# Changing a minibinder against a Paenibacillus methyltransferase

The target is a class I SAM-dependent methyltransferase from Paenibacillus.

Target sequence: MKKDKIDTISLFNSMNLSNIERFTFDRSIAISQFLLDKGLKRSSVLDLGSSGGVFALTFKIILDAHVTAIDDDRYILIQGETESSSIKMMKNRLKRLNIQGIIPINTSIEEYIGNLPPIPLYDSVLLLNILHHFYTGYGQGSSYGQMDFEETSQLLRKIGAITSKYLFFEINSSVIKDYEQYLTDIMYICNFRKLEYVTRSVATDGSLRAIWCFIK

Starting binder sequence: DLDFDNEGDLEGLLDEDEADELYDAFQEIQRDMNEYFDENGLDPFENEEGRRALRRFQRRARRVLREILERK

All structures and binding outcomes here are computed predictions, not measurements.

## Trial 1: M33K/P44Q/L65F

Q: Binder M33 rests against target R200 and L208, P44 grazes target Y179 and L208, and L65 meets target D205. How would M33K/P44Q/L65F change the interaction?

A: It would greatly weaken predicted binding, so the starting design remains the parent sequence. No reliable pose emerges. Lysine may suit the R200/L208 patch poorly, since it brings a positive charge beside an arginine, though any of the changes could be responsible.

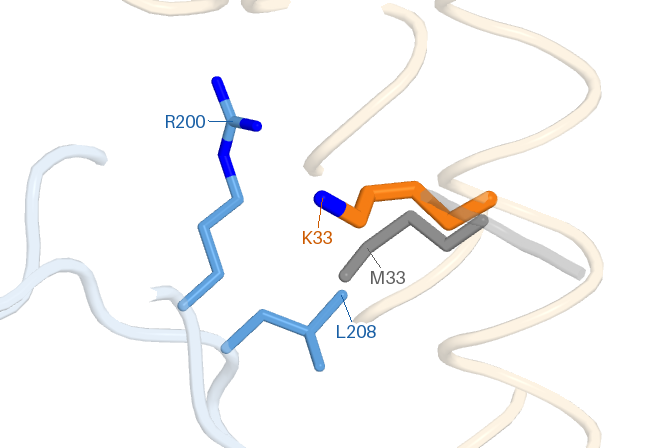
M33K near target R200 and L208, with the old side chain gray, the new one orange and target residues blue. In every panel, a dashed line is a polar contact in that particular model; the text goes by what most predictions agree on, which may be fewer bonds.

## Trial 2: D20Q/F26H

Q: In the binder's first helix, D20 forms a salt bridge with target R22, and F26 lies against target F23, V202, A203, T204 and G206. What happens to binding with D20Q/F26H?

A: Predicted binding improves, and both changes enter the parent sequence. Q20 hydrogen-bonds to target N19 and R22. H26 still meets target F23 and T204 and adds a hydrogen bond to the target's A203 backbone. A polar ring may suit this spot because it can both pack and bond.

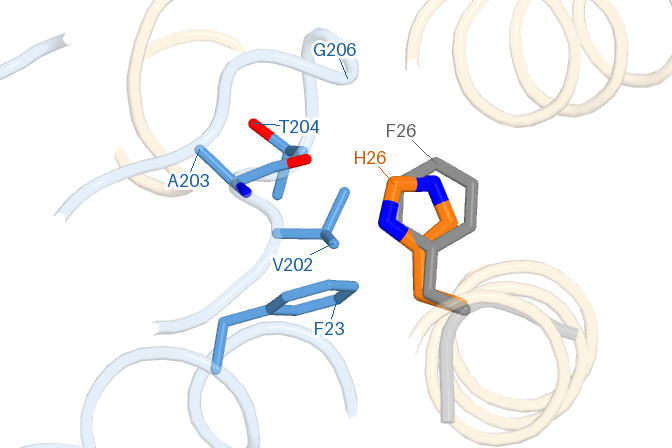
F26H with target F23, V202, A203, T204 and G206.

## Trial 3: Y23M/H26R/A61F

Q: Binder Y23 contacts target R22 and F23 and hydrogen-bonds to target D26. Binder H26 bonds to target A203, and A61 sits against target G206. True or false: Y23M/H26R/A61F would cost binding.

A: True; much predicted binding is lost, and the changes are discarded. The complex cannot be modelled with confidence. Removing two interface rings could explain this, as could crowding at position 61.

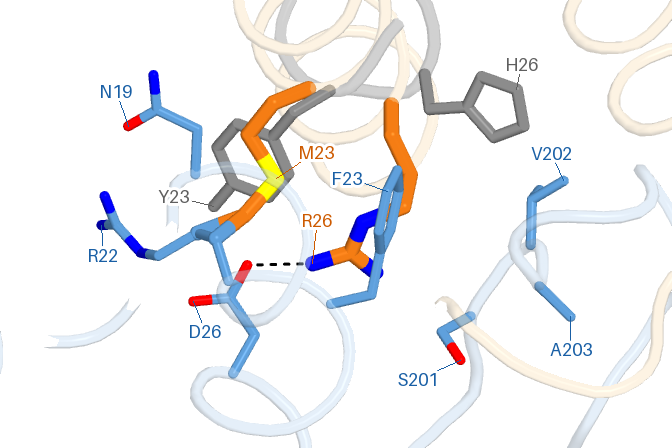
H26R and Y23M with target R22, F23, D26 and A203.

## Trial 4: E16D/E46T/L54A

Q: Binder E16 touches target S18 and hydrogen-bonds to target N19, E46 has no stable contact, and L54 leans on target L208. Would E16D/E46T/L54A be expected to raise or lower binding?

A: Raise it, most likely, and all three join the parent sequence. D16 keeps the N19 bonds, and T46 meets target E180. A54 only grazes target L208, which binder P44 now packs against. Removing a negative charge near E180 may help, though no change is tested alone.

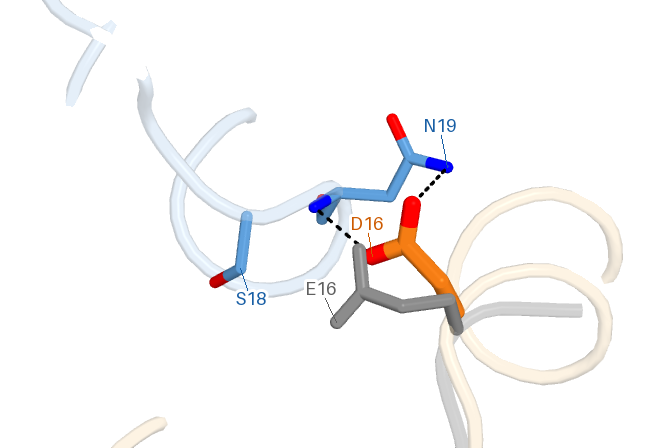
E16D with target S18 and N19.

## Trial 5: E7I/L14Q/L22F

Q: Binder E7 touches target I20 and hydrogen-bonds to target T24, L14 brushes target I20, and L22 contacts target F23. Does E7I/L14Q/L22F compromise binding?

A: Yes, severely in the prediction, and the parent sequence stands. With no dependable pose, the cause is unclear. A bulkier residue 22 or a polar residue 14 might upset the packing around target F23 and I20.

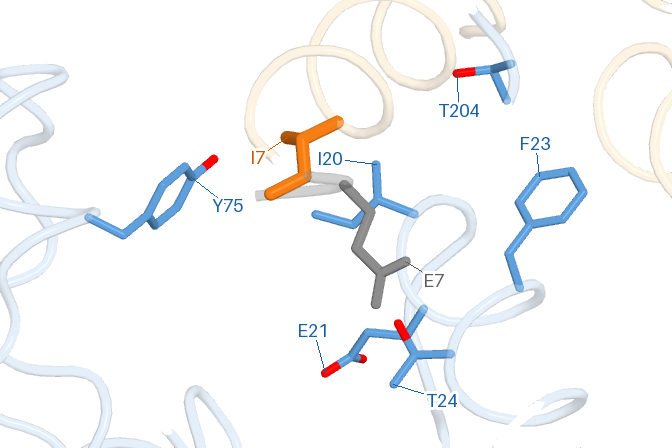
E7I with target I20, F23 and T24.

## Trial 6: E7N/D15S/L65N

Q: Binder E7 bonds to target T24, D15 has no lasting contact, and L65 now only skims target T204. Would E7N/D15S/L65N hurt the binder's grip?

A: No, it is predicted to improve it, and this becomes the parent sequence. The pose shifts. N7 makes only glancing contacts, S15 has no steady partner, and N65 hydrogen-bonds to the target's T204 backbone. Binder D1 gains a salt bridge with target R27, a backbone bond with target G49 and contact with target F55. The benefit may come largely from this reseating of the N-terminal loop.

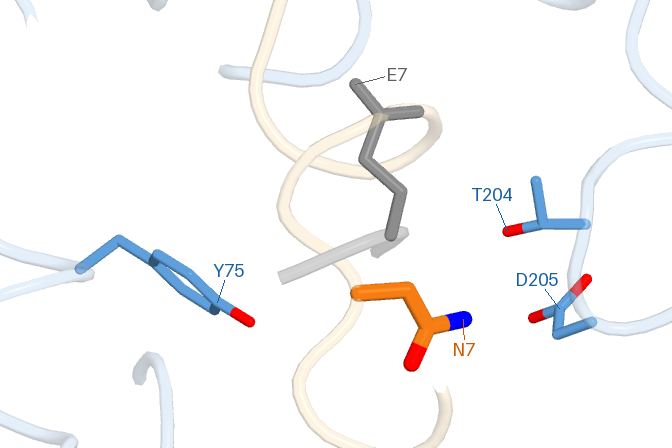
E7N with target Y75, T204 and D205, the old binder overlaid on the new pose.

## Trial 7: F4Q/N7L/A19L

Q: Binder F4 packs against target F23, R27, A203 and R209, N7 brushes target Y75, Y138 and T204, and A19 meets target N19 and I20. How would F4Q/N7L/A19L change the interaction?

A: It would sharply weaken predicted binding, so it is dropped. Q4 only grazes target T24, L7 lies against target I20, E21 and T204, and L19 keeps alanine's partners. The N-terminal loop may sit less well, but the contacts identify no single cause.

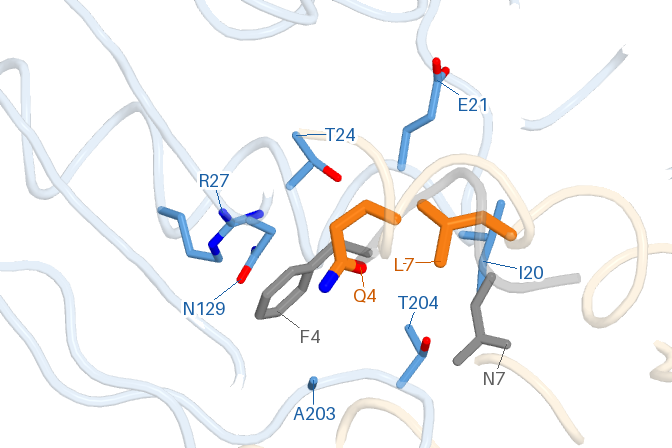
F4Q and N7L with target I20, E21, T24, R27 and T204.

## Trial 8: F4L/N6Y

Q: Besides its packing, binder F4 makes a backbone bond to target T204, while N6 hydrogen-bonds to target S51 and Y138. What happens with F4L/N6Y?

A: Binding probably stays level, and the parent sequence is kept. L4 meets target D205, and Y6 finds target G49 and I130. New packing may offset the lost bonds, which suggests that F4's ring is dispensable.

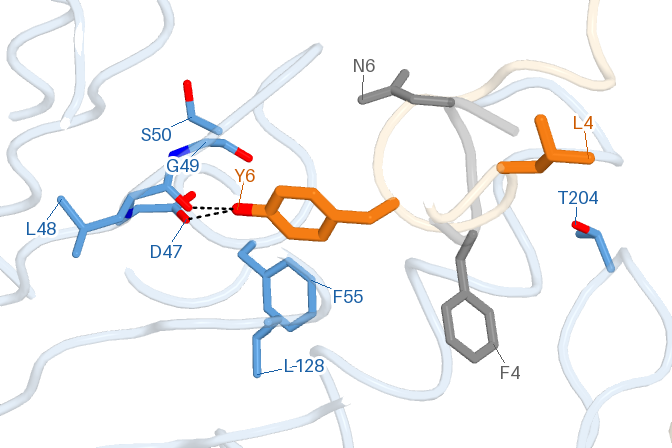
F4L and N6Y with target G49, F55 and T204, the old binder overlaid on the new pose.

## Trial 9: G8N/E11N/Q20R

Q: The binder's G8 backbone bonds to target Y75, E11 has no regular partner, and Q20 touches target N19 and bonds to target R22. True or false: G8N/E11N/Q20R would cost binding.

A: False; predicted binding is retained, though the changes are not adopted. N8 preserves the backbone bond and packs against Y75, while N11 stays free. R20 touches N19 and R22 despite sharing the latter's charge, perhaps because flexible side chains can hold their charges apart.

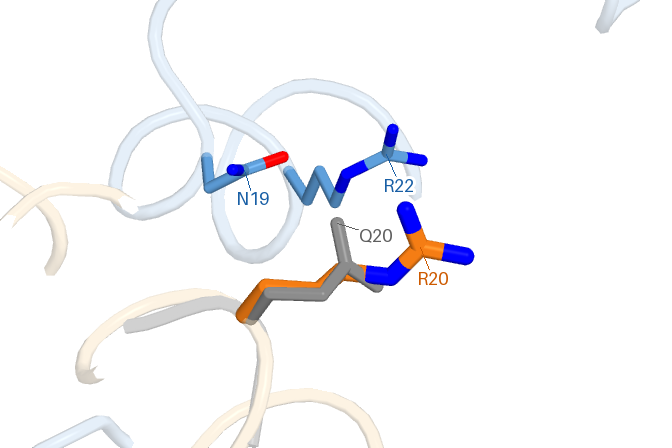
Q20R with target N19 and R22.

## Trial 10: L10Y/N65K

Q: Binder L10 rests on target T204, and binder N65 bonds to that residue's backbone. Would L10Y/N65K be expected to raise or lower binding?

A: Neither; predicted binding is about the same, and the parent sequence stays. In a shifted pose, Y10 reaches target Y75 and E81, while K65 just brushes T204. The N65 bond appears nonessential, although tyrosine's new contacts could be compensating.

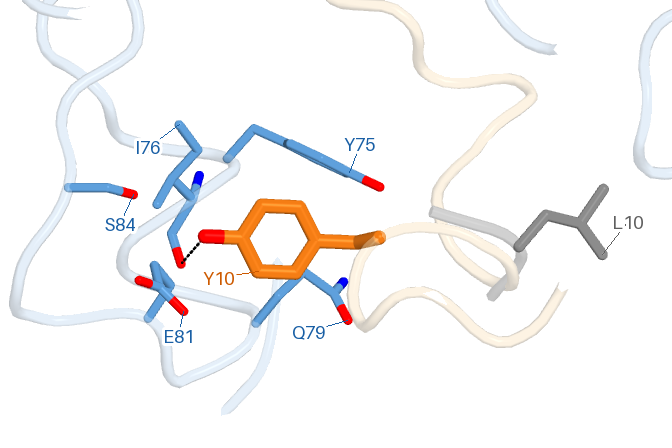
L10Y with target Y75 and E81, the old binder overlaid on the new pose.

## Trial 11: N6F/G8E

Q: Binder N6 bonds to target S51 and Y138, and G8 to target Y75. Does N6F/G8E compromise binding?

A: No, predicted binding is intact, with no gain to carry forward. F6 settles against target Y75 and M89, and E8 grazes target I78. Here the loop seems able to exchange hydrogen bonds for aromatic packing.

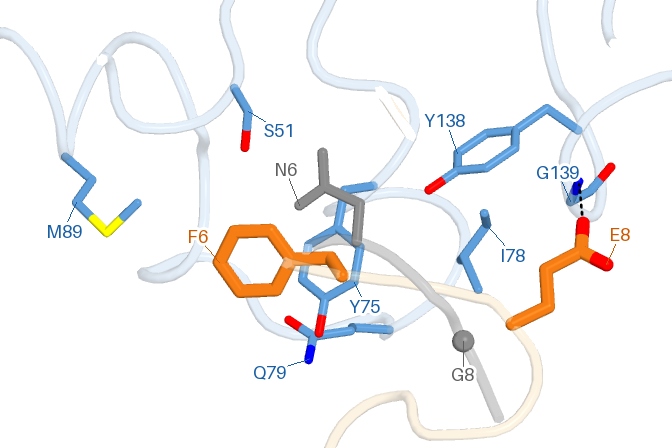
N6F and G8E with target S51, Y75, I78, M89 and Y138.

## Trial 12: F4S/Q27L

Q: Binder F4 lies among target F23, R27, A203 and R209, while Q27 lightly touches target D26. Would F4S/Q27L hurt the binder's grip?

A: No, predicted binding holds steady, and the parent sequence is unchanged. S4 only skims target S51, and L27 remains marginal. The contacts do not explain why losing so much packing costs so little, but F4's loss alone probably does not account for trial 7.

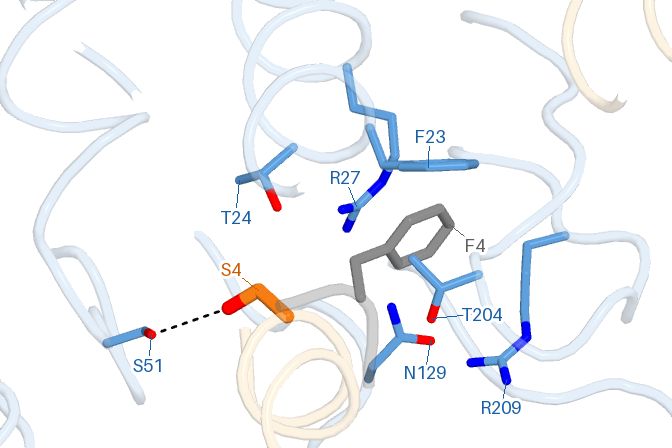
F4S with target F23, R27, S51 and R209.

## Trial 13: N6F/N7D

Q: Binder N6 bonds to target S51 and Y138, and N7 grazes target Y75, Y138 and T204. How would N6F/N7D change the interaction?

A: It likely wouldn't change predicted binding, and it is set aside. F6 now meets target D205, and D7 has no stable contact. Binder D1 loses its bonds to target L128 and N129, so the loop apparently tolerates some loosening.

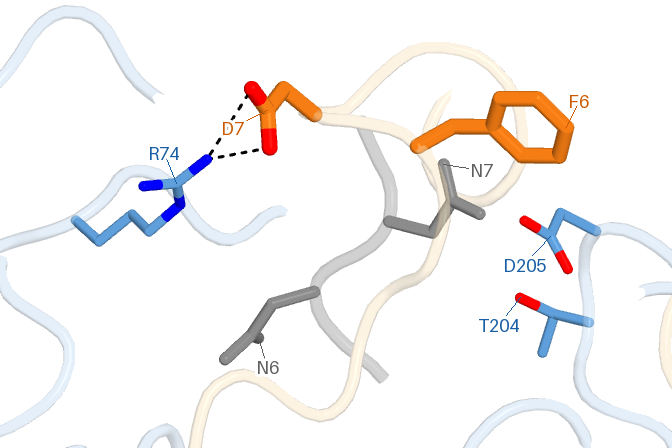
N7D and N6F with target R74, T204 and D205, the old binder overlaid on the new pose.

## Trial 14: D3N/E11D/A61E

Q: Binder D3 forms a salt bridge with target R209 and hydrogen-bonds to target H132 and H133. Binder E11 is free, and A61 sits against target G206. What happens with D3N/E11D/A61E?

A: Predicted binding deteriorates greatly, and the changes are rejected. The pose moves: N3 has no steady contact, D11 grazes target I20, and E61 skims target V202 and G206. Binder D1 also loses target R27, G49 and F55. Neutralizing D3 may release the N-terminus, or glutamate may be too large beside G206.

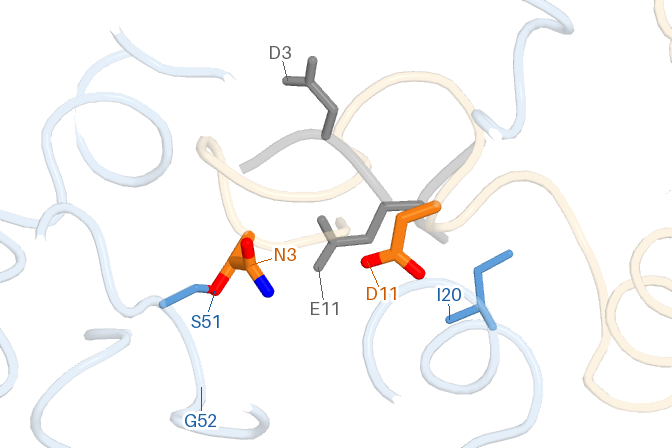
D3N and E11D with target I20, S51 and G52, the old binder overlaid on the new pose.

## Trial 15: L2F/N6F/G8F

Q: Binder L2 nestles among target I130, H133, Y138 and Y144, N6 bonds to target S51 and Y138, and G8 to target Y75. True or false: L2F/N6F/G8F would cost binding.

A: False; predicted binding is similar, and the parent sequence remains. F2 keeps most of leucine's partners and adds a backbone bond with target L128, so this largely hydrophobic site seems to accept either residue. F6 touches target D205, and F8 finds no lasting partner.

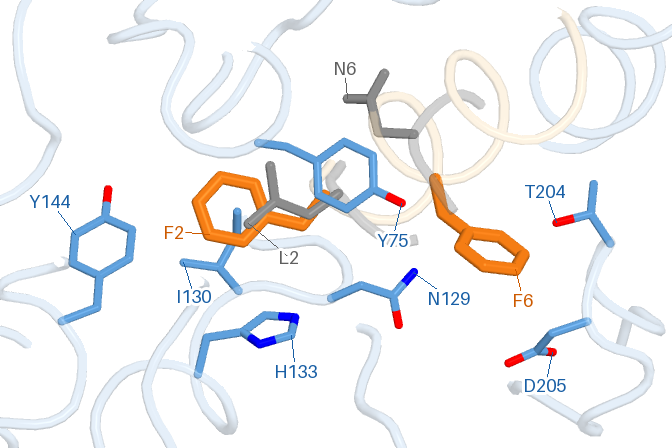
L2F and N6F with target I130, H133, Y144 and D205.

## Trial 16: N6F/N7E/Q20D

Q: Binder N6 bonds to target S51 and Y138, N7 makes only light contacts, and Q20 bonds to target R22. Would N6F/N7E/Q20D be expected to raise or lower binding?

A: Lower it, most likely, so it is not kept. F6 meets target T204 and D205, E7 regains its bonds to target T24, and D20 its salt bridge with R22. However, the pose shifts, and binder D1 loses target R27, G49 and F55. Since N6F is tolerated elsewhere, the two reversions are likelier causes; E7 may favor a register that displaces D1.

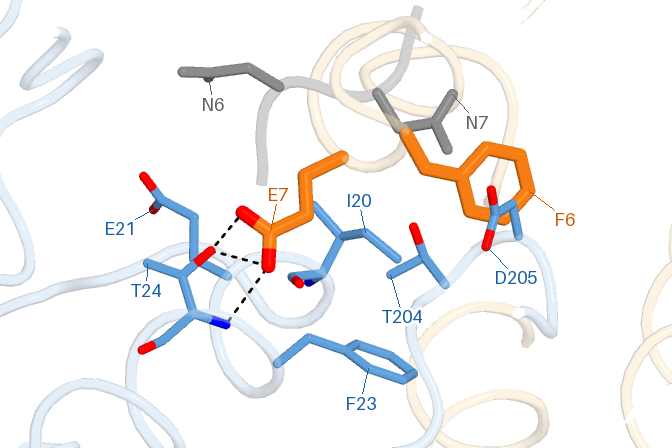
N7E and N6F with target T24, T204 and D205, the old binder overlaid on the new pose.

## Trial 17: Y23L/F45L

Q: Binder Y23 packs against target R22 and F23 and bonds to target D26. Binder F45, between the helices, contacts target S173, Y179, L208, R209 and A210. Does Y23L/F45L compromise binding?

A: Yes, predicted binding falls steeply, and the parent sequence stands. L23 keeps R22 and F23 but has no hydroxyl to offer D26. L45 moves to target E180, L183 and W212. One or both aromatic residues probably anchor the binder in a way leucine cannot.

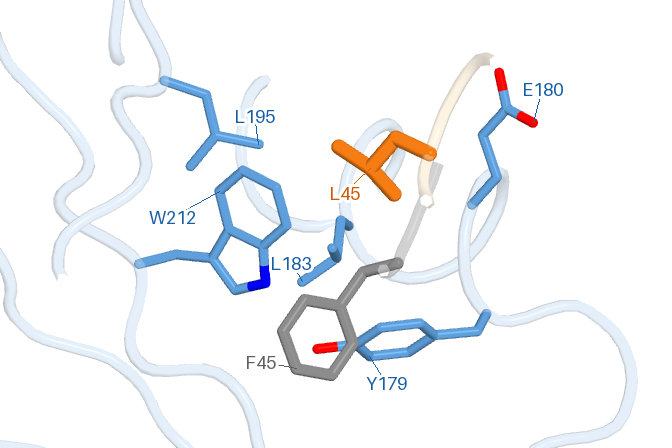
F45L with target Y179, E180, L183 and W212, the old binder overlaid on the new pose.

## Trial 18: D1N/Y23Q/M33F

Q: Binder D1 pairs with target R27 and makes backbone bonds with target L48, G49 and L128. Binder Y23 bonds to target D26, and M33 touches target L208. Would D1N/Y23Q/M33F hurt the binder's grip?

A: Yes, it would greatly weaken predicted binding, and it is discarded. No credible pose is found. Losing D1's charge, losing Y23's ring or crowding L208 could each contribute.

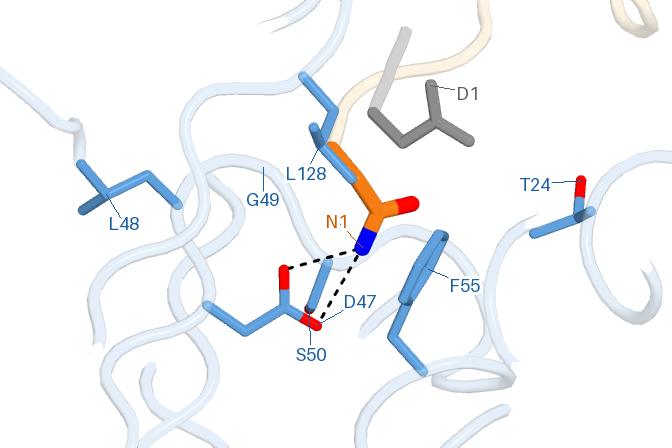
D1N with target L48, G49, F55 and L128.

## What the target wants from a binder

The best design comes from trial 6 and carries E7N/D15S/E16D/D20Q/F26H/E46T/L54A/L65N. Its modelled interface is confident, and its predicted binding is far better than the starting design's.

Final binder sequence: DLDFDNNGDLEGLLSDDEAQELYDAHQEIQRDMNEYFDENGLDPFTNEEGRRAARRFQRRARRVNREILERK

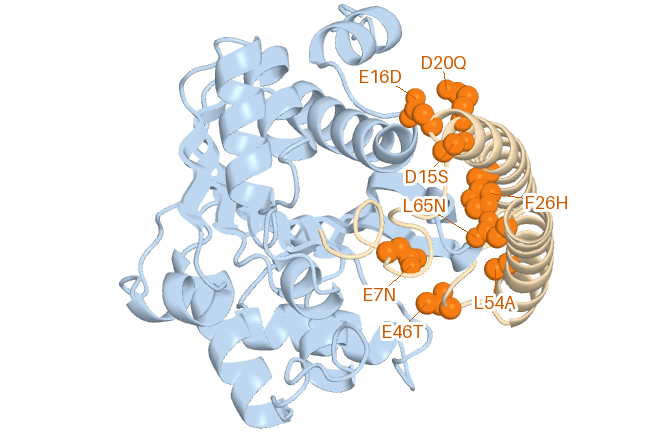
The final complex, with the target pale blue, the binder pale orange and side chains that differ from the start as orange spheres.

The predictions favor a seated N-terminus, with acidic binder residues at 1 and 3 facing target R27 and R209 and leucine or phenylalanine at 2. A short polar residue at binder position 7 accompanies this arrangement, whereas glutamate accompanies poorer poses. Binder positions 4, 6, 8 and 10 accept quite different side chains.

Along the first helix, the predictions favor glutamine over aspartate at 20, tyrosine at 23 facing target D26, histidine at 26 beside the target's A203 backbone, and methionine at 33 against target L208. Further along the binder, they favor phenylalanine at 45 near target Y179, a neutral residue at 46 beside target E180, and a small residue at 61 against target G206.

The changes to avoid are neutralizing binder D1 or D3, replacing Y23, M33 or F45, and enlarging A61. Every variant containing one of these is predicted to bind far worse, although each is tried only alongside other changes, so its individual role remains an inference.